Biochemist: The target is a bacterial TNase-like domain-containing protein, with this sequence: MNTHQGSALLAVWLGAAVMQPAFAEDISSFAFVQPDGSLQVAGDVVHLYGIYIPPTEQTCYSFIRPMPCGTRASLALEFQISGDFVHCTKKFANPDGSITASCRANGQDLSEWMLQKGWAIALPDAPFQYAALEKIARAKGIGVWGIPVDAIGR

The starting minibinder is: MTREEQHEAFSEAFSVARKIYDKVQDEYYDGGGGERKAELAEILDRLEEQQVELLQAYKEFRAQ

Structure prediction before any mutation:
């Protein structure tokens, strides 16, 4: 029995299926901090949802002296995620093939933790609680918020 | 020690190190000023040096 008549229709269906956005998956693995503040988690490059992290090479300028805020932020994140799995829930795919996700490690949401420790800022479209956490870190002078007024750069 | 036992030791070391750092940092930011704040800053500096050493040892373990 010859099925050649159905082959063209199946090819069209397979093409549409291949174009389907994938990615409602959770991923869990050990993670590595990348130079741009993203995480390598298993086979994915993952940006933390709702925050901006200074790239590792970035210097923050203050009235008194420059601070290596990118290196400090990268170290803090690396120390927070080491020794256990990072658990990410994808929010969306990015045009460059990376994903943006909510990630947890060691009982903490990493975006919230980075804001609380003063190593990130909330993006304009982030959940309201992110801006609130940033504001608290600013008021205490934690992390990057300590650079202009804290002589020891805490 | 087996490789799994070594990993569990690293995981516990990170857990303890994070708790100690957080406690000292909280006192530094929530406490008063003066001589105690300078002492806490010195302790935080030493803890951060130990964090770098622990991270380096862990990276070497993971690379095996």
């Amino acid at each position: 029995m010859n099925t050649h008549q159905g082959s063209a229709l199946l090819a069209v269906w397979l093409g549409a299926a291949v174009m389907q956005p994938a990615f409602a998956e959770d991923i869990s693995s050990f993670a590595f901090v990348q130079p741009d503040g993203s995480l390598q988690v298993a086979g994915d490059v993952v940006h933390l949802y709702g925050i901006y992290i200074p790239p590792t090479e970035q210097t923050c300028y203050s009235f008194i002296r420059p601070m290596p805020c990118g290196t400090r932020a990268s170290l803090a994140l690396e120390f927070q995620i080491s020794g256990d799995f990072v658990h990410c829930t994808k929010k969306f795919a990015n045009p460059d093939g990376s994903i943006t996700a909510s990630c947890r490690a060691n009982g903490q949401d990493l975006s919230e933790w980075m804001l609380q420790k003063g190593w990130a800022i909330a993006l304009p479209d982030a959940p309201f609680q992110y801006a609130a956490l940033e504001k608290i870190a600013r008021a205490k002078g934690i992390g990057v918020w300590g650079i202009p007024v804290d002589a020891i750069g805490r | 020690m087996t490789r799994e036992e070594q990993h569990e030791a690293f995981s516990e070391a990170f857990s303890v190190a994070r708790k100690i750092y957080d406690k000292v940092q909280d006192e530094y930011y929530d406490g008063g000023g003066g001589e105690r704040k300078a002492e806490l800053a010195e302790i935080l500096d030493r803890l951060e040096e130990q964090q770098v050493e622990l991270l380096q040892a862990y990276k070497e373990f993971r690379a095996q």

Structural biologist: Every structure and every effect on binding here comes from computation, not from measurement.

Biochemist: The first mutant has His7Gln in the binder's first helix and Lys59Arg in its second. What happens?

Structural biologist: His7 rests on the target's Phe30, and Lys59 forms a salt bridge with its Glu78. The mutant is predicted to bind more tightly and becomes the template. Both interactions survive, Gln7 adds a hydrogen bond to the target's Gly83 backbone, and binder Arg18 gains a salt bridge with target Asp84 while losing its packing against Asn106. The added polar contacts may help, but neither change can be credited alone.

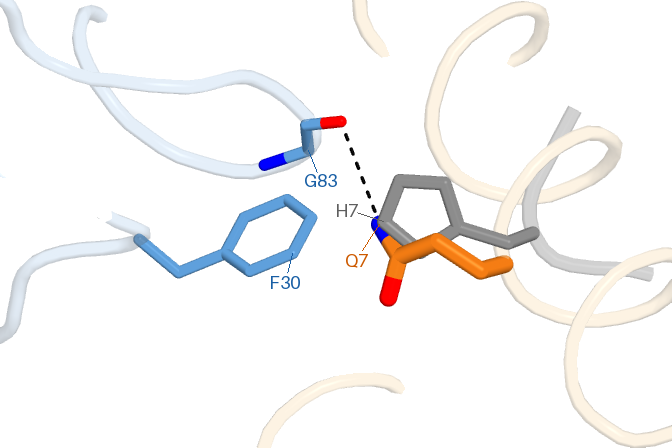
His7Gln beside target Phe30 and Gly83, with the old side chain gray, the new one orange and target residues blue. Each close-up shows one of several predicted models, with close polar atoms joined by dashes; only those that persist from model to model count as bonds in the text.

Biochemist: What about Asp22Glu with Glu48Gln?

Structural biologist: Asp22 pairs with the target's Lys117, and Glu48 with its Arg72 and Arg154. Predicted affinity is much lower. Glu22 only grazes Lys117, and neutral Gln48 lies against target Leu75 instead. Losing salt bridges on both helices is the likely cost.

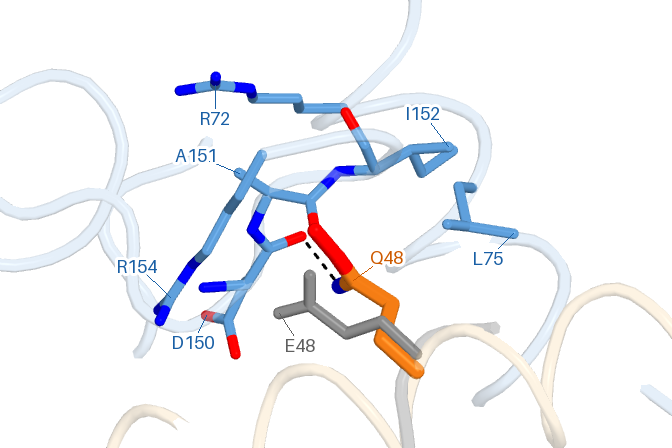
Glu48Gln with target Arg72, Leu75 and Arg154.

Biochemist: And Leu55Ile, in the second helix?

Structural biologist: Leu55 sits against the target's Leu75, Glu78 and Phe79. This mutant comes out ahead in the prediction and is the new template. Ile55 keeps Glu78 and Phe79 but leaves Leu75. Binder Tyr58 and Arg59 now reach target Phe32, and Arg59 hydrogen-bonds to the target's Val33 backbone. Branching closer to the main chain may let this end of the helix settle differently.

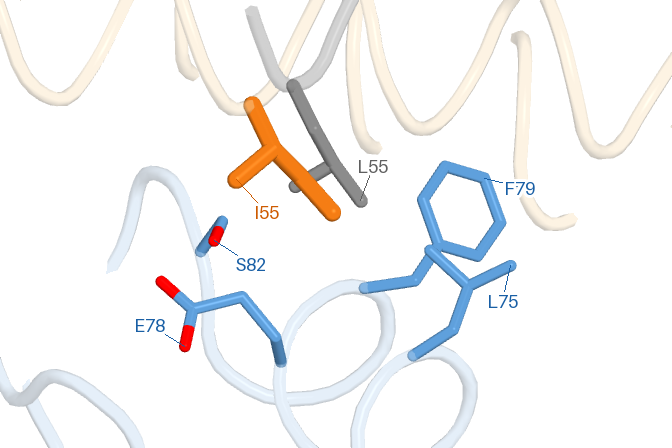
Leu55Ile with target Leu75, Glu78, Phe79 and Ser82.

Biochemist: How does Gln7Phe with Asp22Glu fare?

Structural biologist: Gln7 touches the target's Phe30 and bonds to its Gly83, while Asp22 holds its Lys117. The pair is predicted to bind far more weakly, with no reliable placement of the binder. Phenylalanine cannot make that hydrogen bond, but Asp22Glu also appears in the earlier weak mutant, so either could be responsible.

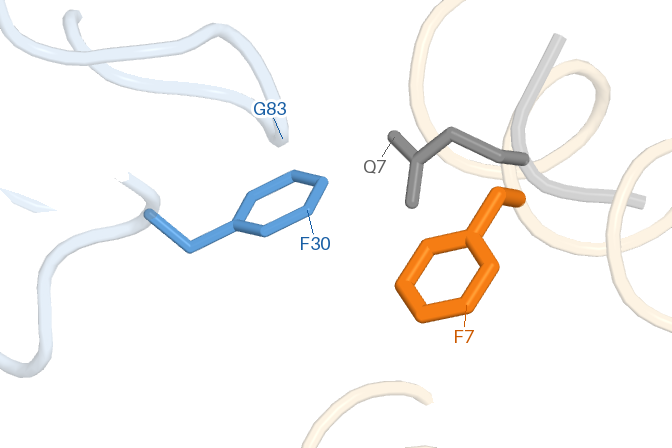
Gln7Phe near target Phe30 and Gly83.

Biochemist: What does Tyr58Thr do?

Structural biologist: Tyr58 lies across the target's Phe32, Ser82 and Gly83. The mutant falls far behind in the prediction, and how it docks is uncertain. Threonine is probably too short to cover the surface that the aromatic ring spans.

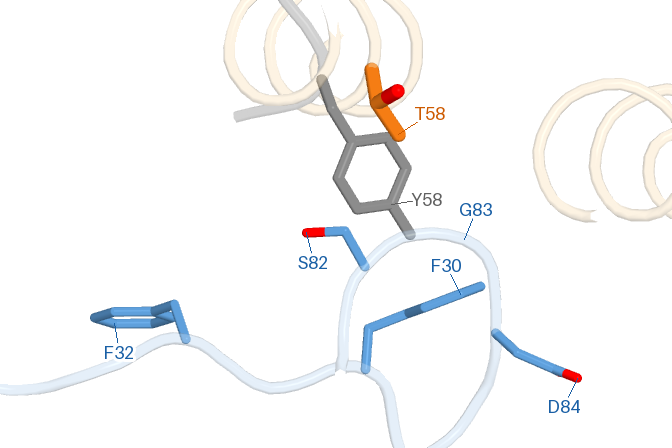
Tyr58Thr with target Phe32, Ser82 and Gly83.

Biochemist: Suppose we take Arg18Gln and Asp22Asn.

Structural biologist: Arg18 hydrogen-bonds to the target's backbone at Phe79, Gln80 and Ser82, and to its Asn106, while pairing with its Asp84. Asp22 pairs with target Lys117. Predicted affinity drops sharply, and no trustworthy complex emerges. Neutral amides cannot form salt bridges, which could explain it, though the two changes aren't separated.

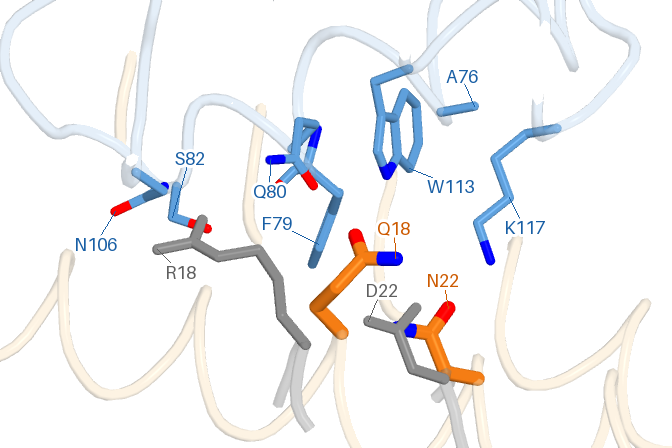
Arg18Gln and Asp22Asn with target Phe79, Gln80, Ser82, Asn106 and Lys117.

Biochemist: And Ala41Met with Arg62Leu?

Structural biologist: Ala41 just brushes the target's Ile152 and Arg154, and Arg62 leans on its Phe30 and Phe32. This one is predicted to bind much more weakly. Met41 finds no lasting partner, Leu62 keeps only Phe32, and binder Tyr28, Tyr29 and Leu44 lose contacts with Arg154. Leucine may lack the reach to span both rings, although methionine could also be at fault.

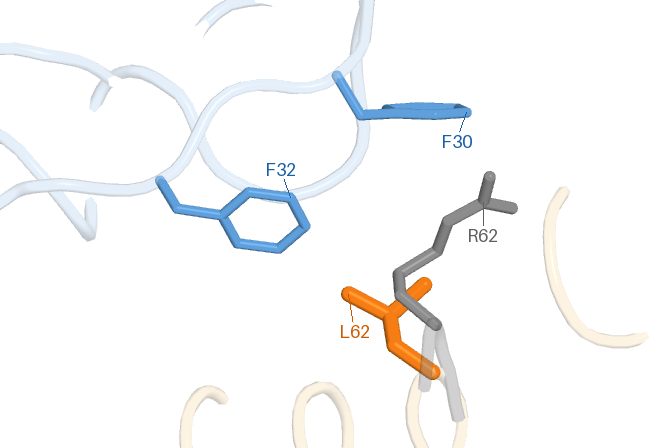
Arg62Leu beside target Phe30 and Phe32.

Biochemist: What comes of Ala38Trp plus Gln51Ala?

Structural biologist: Ala38 has no consistent partner, and Gln51 rests on the target's Phe79. The prediction puts this mutant far behind. Trp38 reaches target Ala151, and Ala51 touches target Leu75 and Phe79. Binder Tyr21 and Asp26 gain contacts, but binder Phe14 loses Phe79 and Arg18 loses its bond to that residue's backbone. The first helix may shift away from its better contacts.

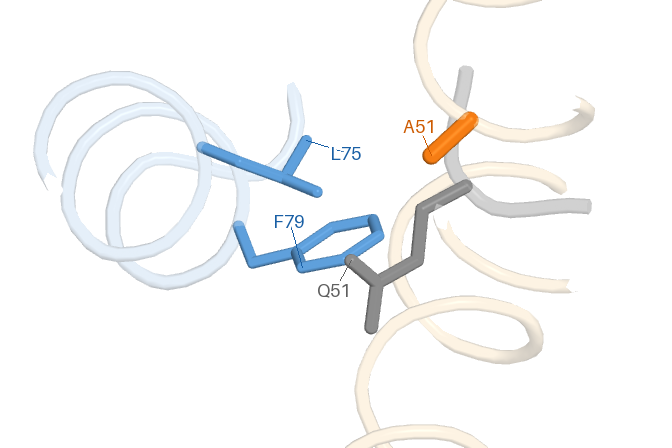
Gln51Ala with target Leu75 and Phe79.

Biochemist: How about Phe14Lys and Leu44Glu?

Structural biologist: Phe14 covers the target's Phe79, Ser82 and Gly83, and Leu44 lies along its Arg154. Predicted affinity is far lower, and the binder's position is unresolved. Both changes put charges where nonpolar groups pack, and burying a charge usually carries a penalty.

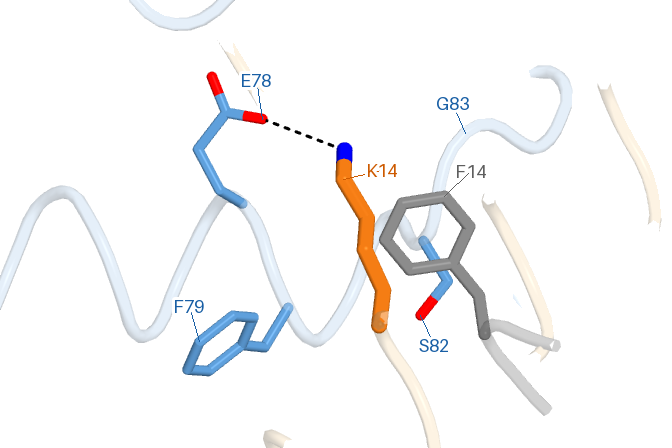
Phe14Lys with target Phe79, Ser82 and Gly83.

Biochemist: Take Arg59Glu with Arg62Ser.

Structural biologist: Arg59 engages the target's Phe32, Val33 backbone and Glu78, and Arg62 rests on its Phe30 and Phe32. The mutant is predicted to bind much more weakly, without a dependable docking arrangement. Glu59 would probably repel Glu78, and serine offers the rings little surface.

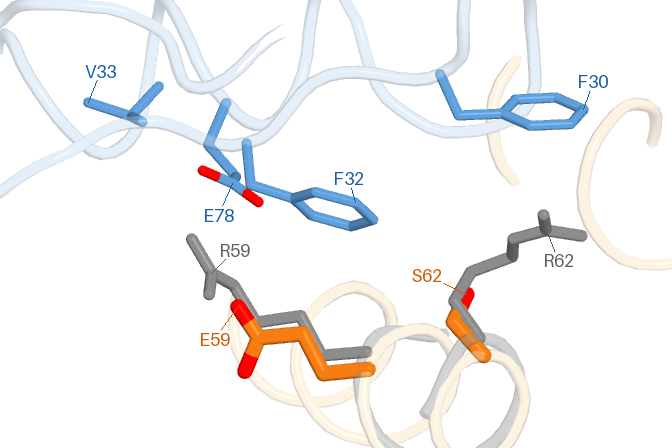
Arg59Glu and Arg62Ser, overlaid on the template's pose, with target Phe30, Phe32, Val33 and Glu78.

Biochemist: What does Gln51Asn do by itself?

Structural biologist: Gln51 packs against the target's Phe79. Predicted affinity is about the same, so the template stays. The shorter amide still reaches Phe79. Binder Tyr28, Tyr29 and Leu44 lose contacts with target Arg154, which suggests those matter little and are unlikely to explain the Ala41Met and Arg62Leu result.

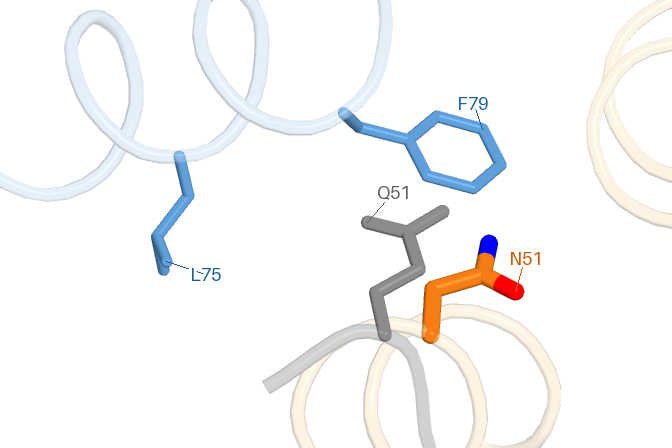
Gln51Asn beside target Leu75 and Phe79.

Biochemist: And Ser11Tyr together with Arg59Val?

Structural biologist: Ser11 hydrogen-bonds to the target's Gly83 backbone, and Arg59 contacts its Phe32, Val33 and Glu78. This pair comes out far behind in the prediction, with no clear binding mode. Tyrosine may be too bulky for serine's place, and valine cannot pair with Glu78.

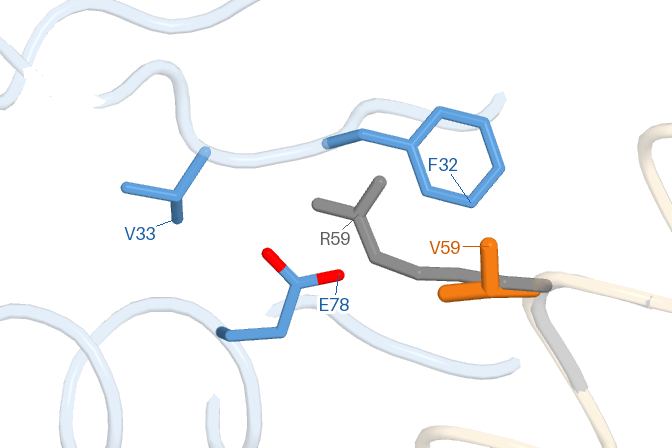
Arg59Val, overlaid on the template's pose, with target Phe32, Val33 and Glu78.

Biochemist: Where does Asp45Glu with Val52Glu land?

Structural biologist: Asp45 forms a salt bridge with the target's Arg154, and Val52 touches its Leu75. Predicted affinity is much lower, and the modelled complex is unreliable. A carboxylate against leucine is a plausible cause, though this pair alone cannot establish that.

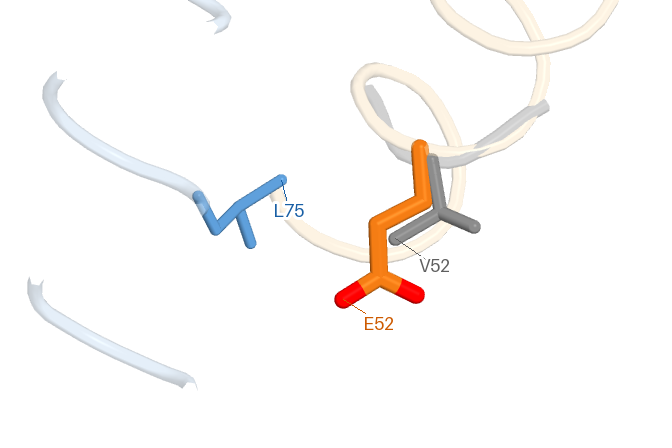
Val52Glu, overlaid on the template's pose, beside target Leu75.

Biochemist: What about Gln25Trp, in the first helix?

Structural biologist: Gln25 hydrogen-bonds to the target's Lys117. The mutant comes out roughly level in the prediction and isn't kept. Trp25 packs against target Lys117 and Ile142, binder Tyr21 reaches target Phe79, and binder Asp30 pairs with target Lys140. Those gains may merely offset the lost hydrogen bond.

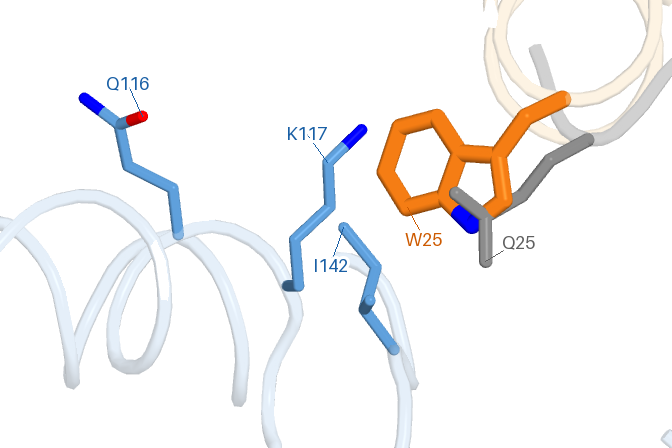
Gln25Trp with target Gln116, Lys117 and Ile142.

Biochemist: And if Asp45Glu is combined with Gln51Asn?

Structural biologist: Asp45 pairs with the target's Arg154, and Gln51 rests on its Phe79. The combination is predicted to bind more tightly and becomes the template. Asn51 keeps Phe79, while Glu45 has no stable partner. Binder Arg18 regains packing on target Asn106 and binder Tyr58 bonds to the target's Gly83 backbone, although binder Phe14 leaves Gly83 and further Arg154 contacts disappear.

Since Gln51Asn alone makes little difference, the gain seems to need Asp45Glu, perhaps only in this pairing. Glu45's own contacts don't explain it. It also makes Val52Glu the likelier culprit in that earlier mutant.

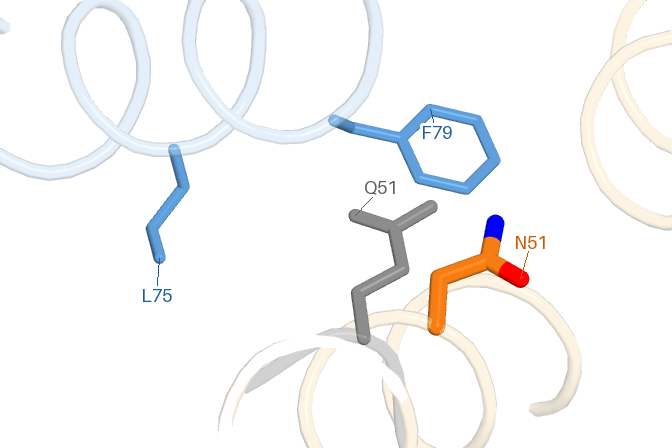
Gln51Asn with target Leu75 and Phe79.

Biochemist: How do Gln7Ser and Tyr29Phe compare with that template?

Structural biologist: Gln7 contacts the target's Phe30 and Gly83, and Tyr29 lies on its Lys140 and Ile142. Predicted affinity is essentially unchanged, and the template stands. Phe29 keeps both contacts, so the hydroxyl looks dispensable. Ser7 only skims Phe30 and lacks the Gly83 bond, while binder Arg18 gains one to the target's Gln80 backbone. Gln7's hydrogen bond is apparently not essential.

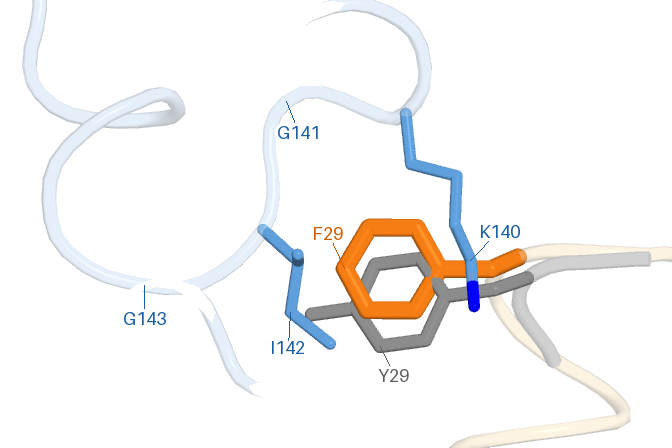
Tyr29Phe with target Lys140, Gly141 and Ile142.

Biochemist: What about Gln7Val with Ala17Ile?

Structural biologist: Gln7 meets the target's Phe30 and Gly83, and Ala17 sits against its Phe79. The mutant is predicted to bind far more weakly and has no well-defined placement. Given the serine result, the missing hydrogen bond is an unlikely sole cause. Isoleucine may crowd Phe79, or position 7 may suit polar side chains better.

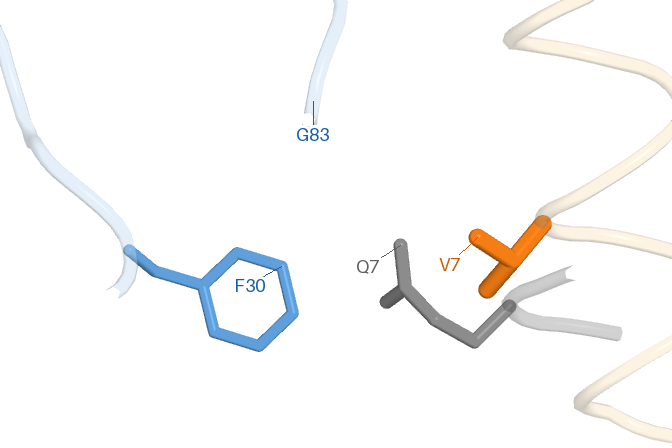
Gln7Val near target Phe30 and Gly83.

Biochemist: And Arg18Lys?

Structural biologist: Arg18 bonds to the target's Phe79 and Ser82 backbones and its Asn106, packs against its Gln80, and pairs with its Asp84. Lysine comes out far behind in the prediction, leaving the docking uncertain. The charge is preserved, so arginine's reach and flat guanidinium group, which donates hydrogen bonds in several directions, probably matter.

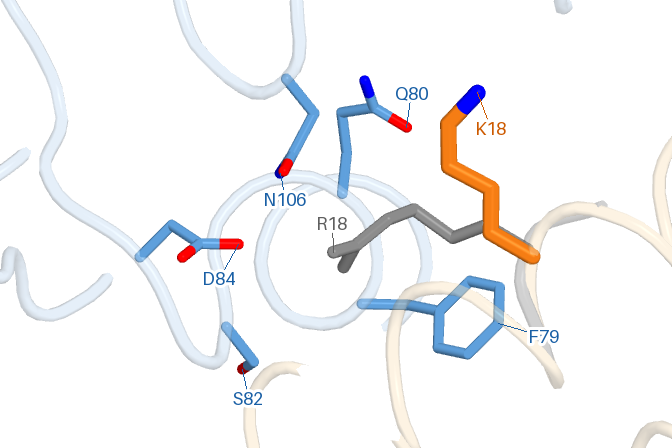
Arg18Lys, overlaid on the template's pose, with target Phe79, Gln80, Ser82, Asp84 and Asn106.

Biochemist: Which design is best overall?

Structural biologist: The template carrying His7Gln, Asp45Glu, Gln51Asn, Leu55Ile and Lys59Arg. Its interface is confidently modelled, and it is predicted to bind much more tightly than the starting design. Its sequence is: MTREEQQEAFSEAFSVARKIYDKVQDEYYDGGGGERKAELAEILERLEEQNVELIQAYREFRAQ

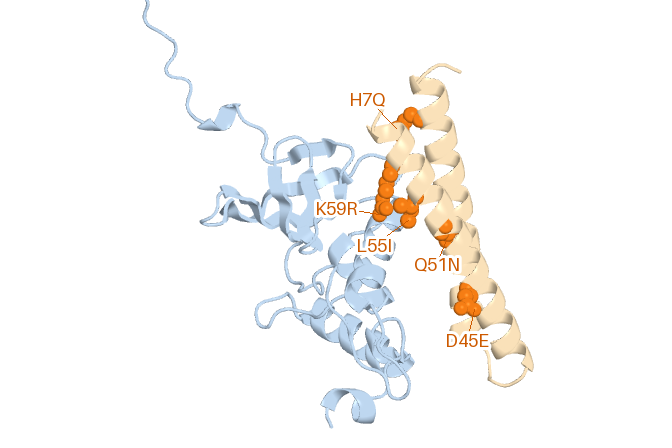
The final complex, with the target pale blue, the binder pale orange and side chains that differ from the start as orange spheres.

Biochemist: So what does this target want from a binder?

Structural biologist: The predictions favor two helices gathered around the target's Phe79 and the loop from Ser82 to Asp84. The clearest requirements on the binder are arginine at 18, for its hydrogen-bond network, and a large ring such as tyrosine at 58. Isoleucine is preferred to leucine at 55.

Paired changes give less certain support for aromatic Phe14, small Ser11 and Ala17, nonpolar Val52, polar position 7, long Arg62, and Glu45 together with Asn51. They also favor complementary charges, with binder Asp22, Glu48 and Arg59 facing the target's Lys117, Arg72 and Glu78, respectively. Binder positions 25 and 29 allow some variation, and contact with target Arg154 appears optional.

The predictions argue against putting charges on nonpolar patches, neutralizing those charge pairs, enlarging the small interface residues, or assuming lysine can replace Arg18.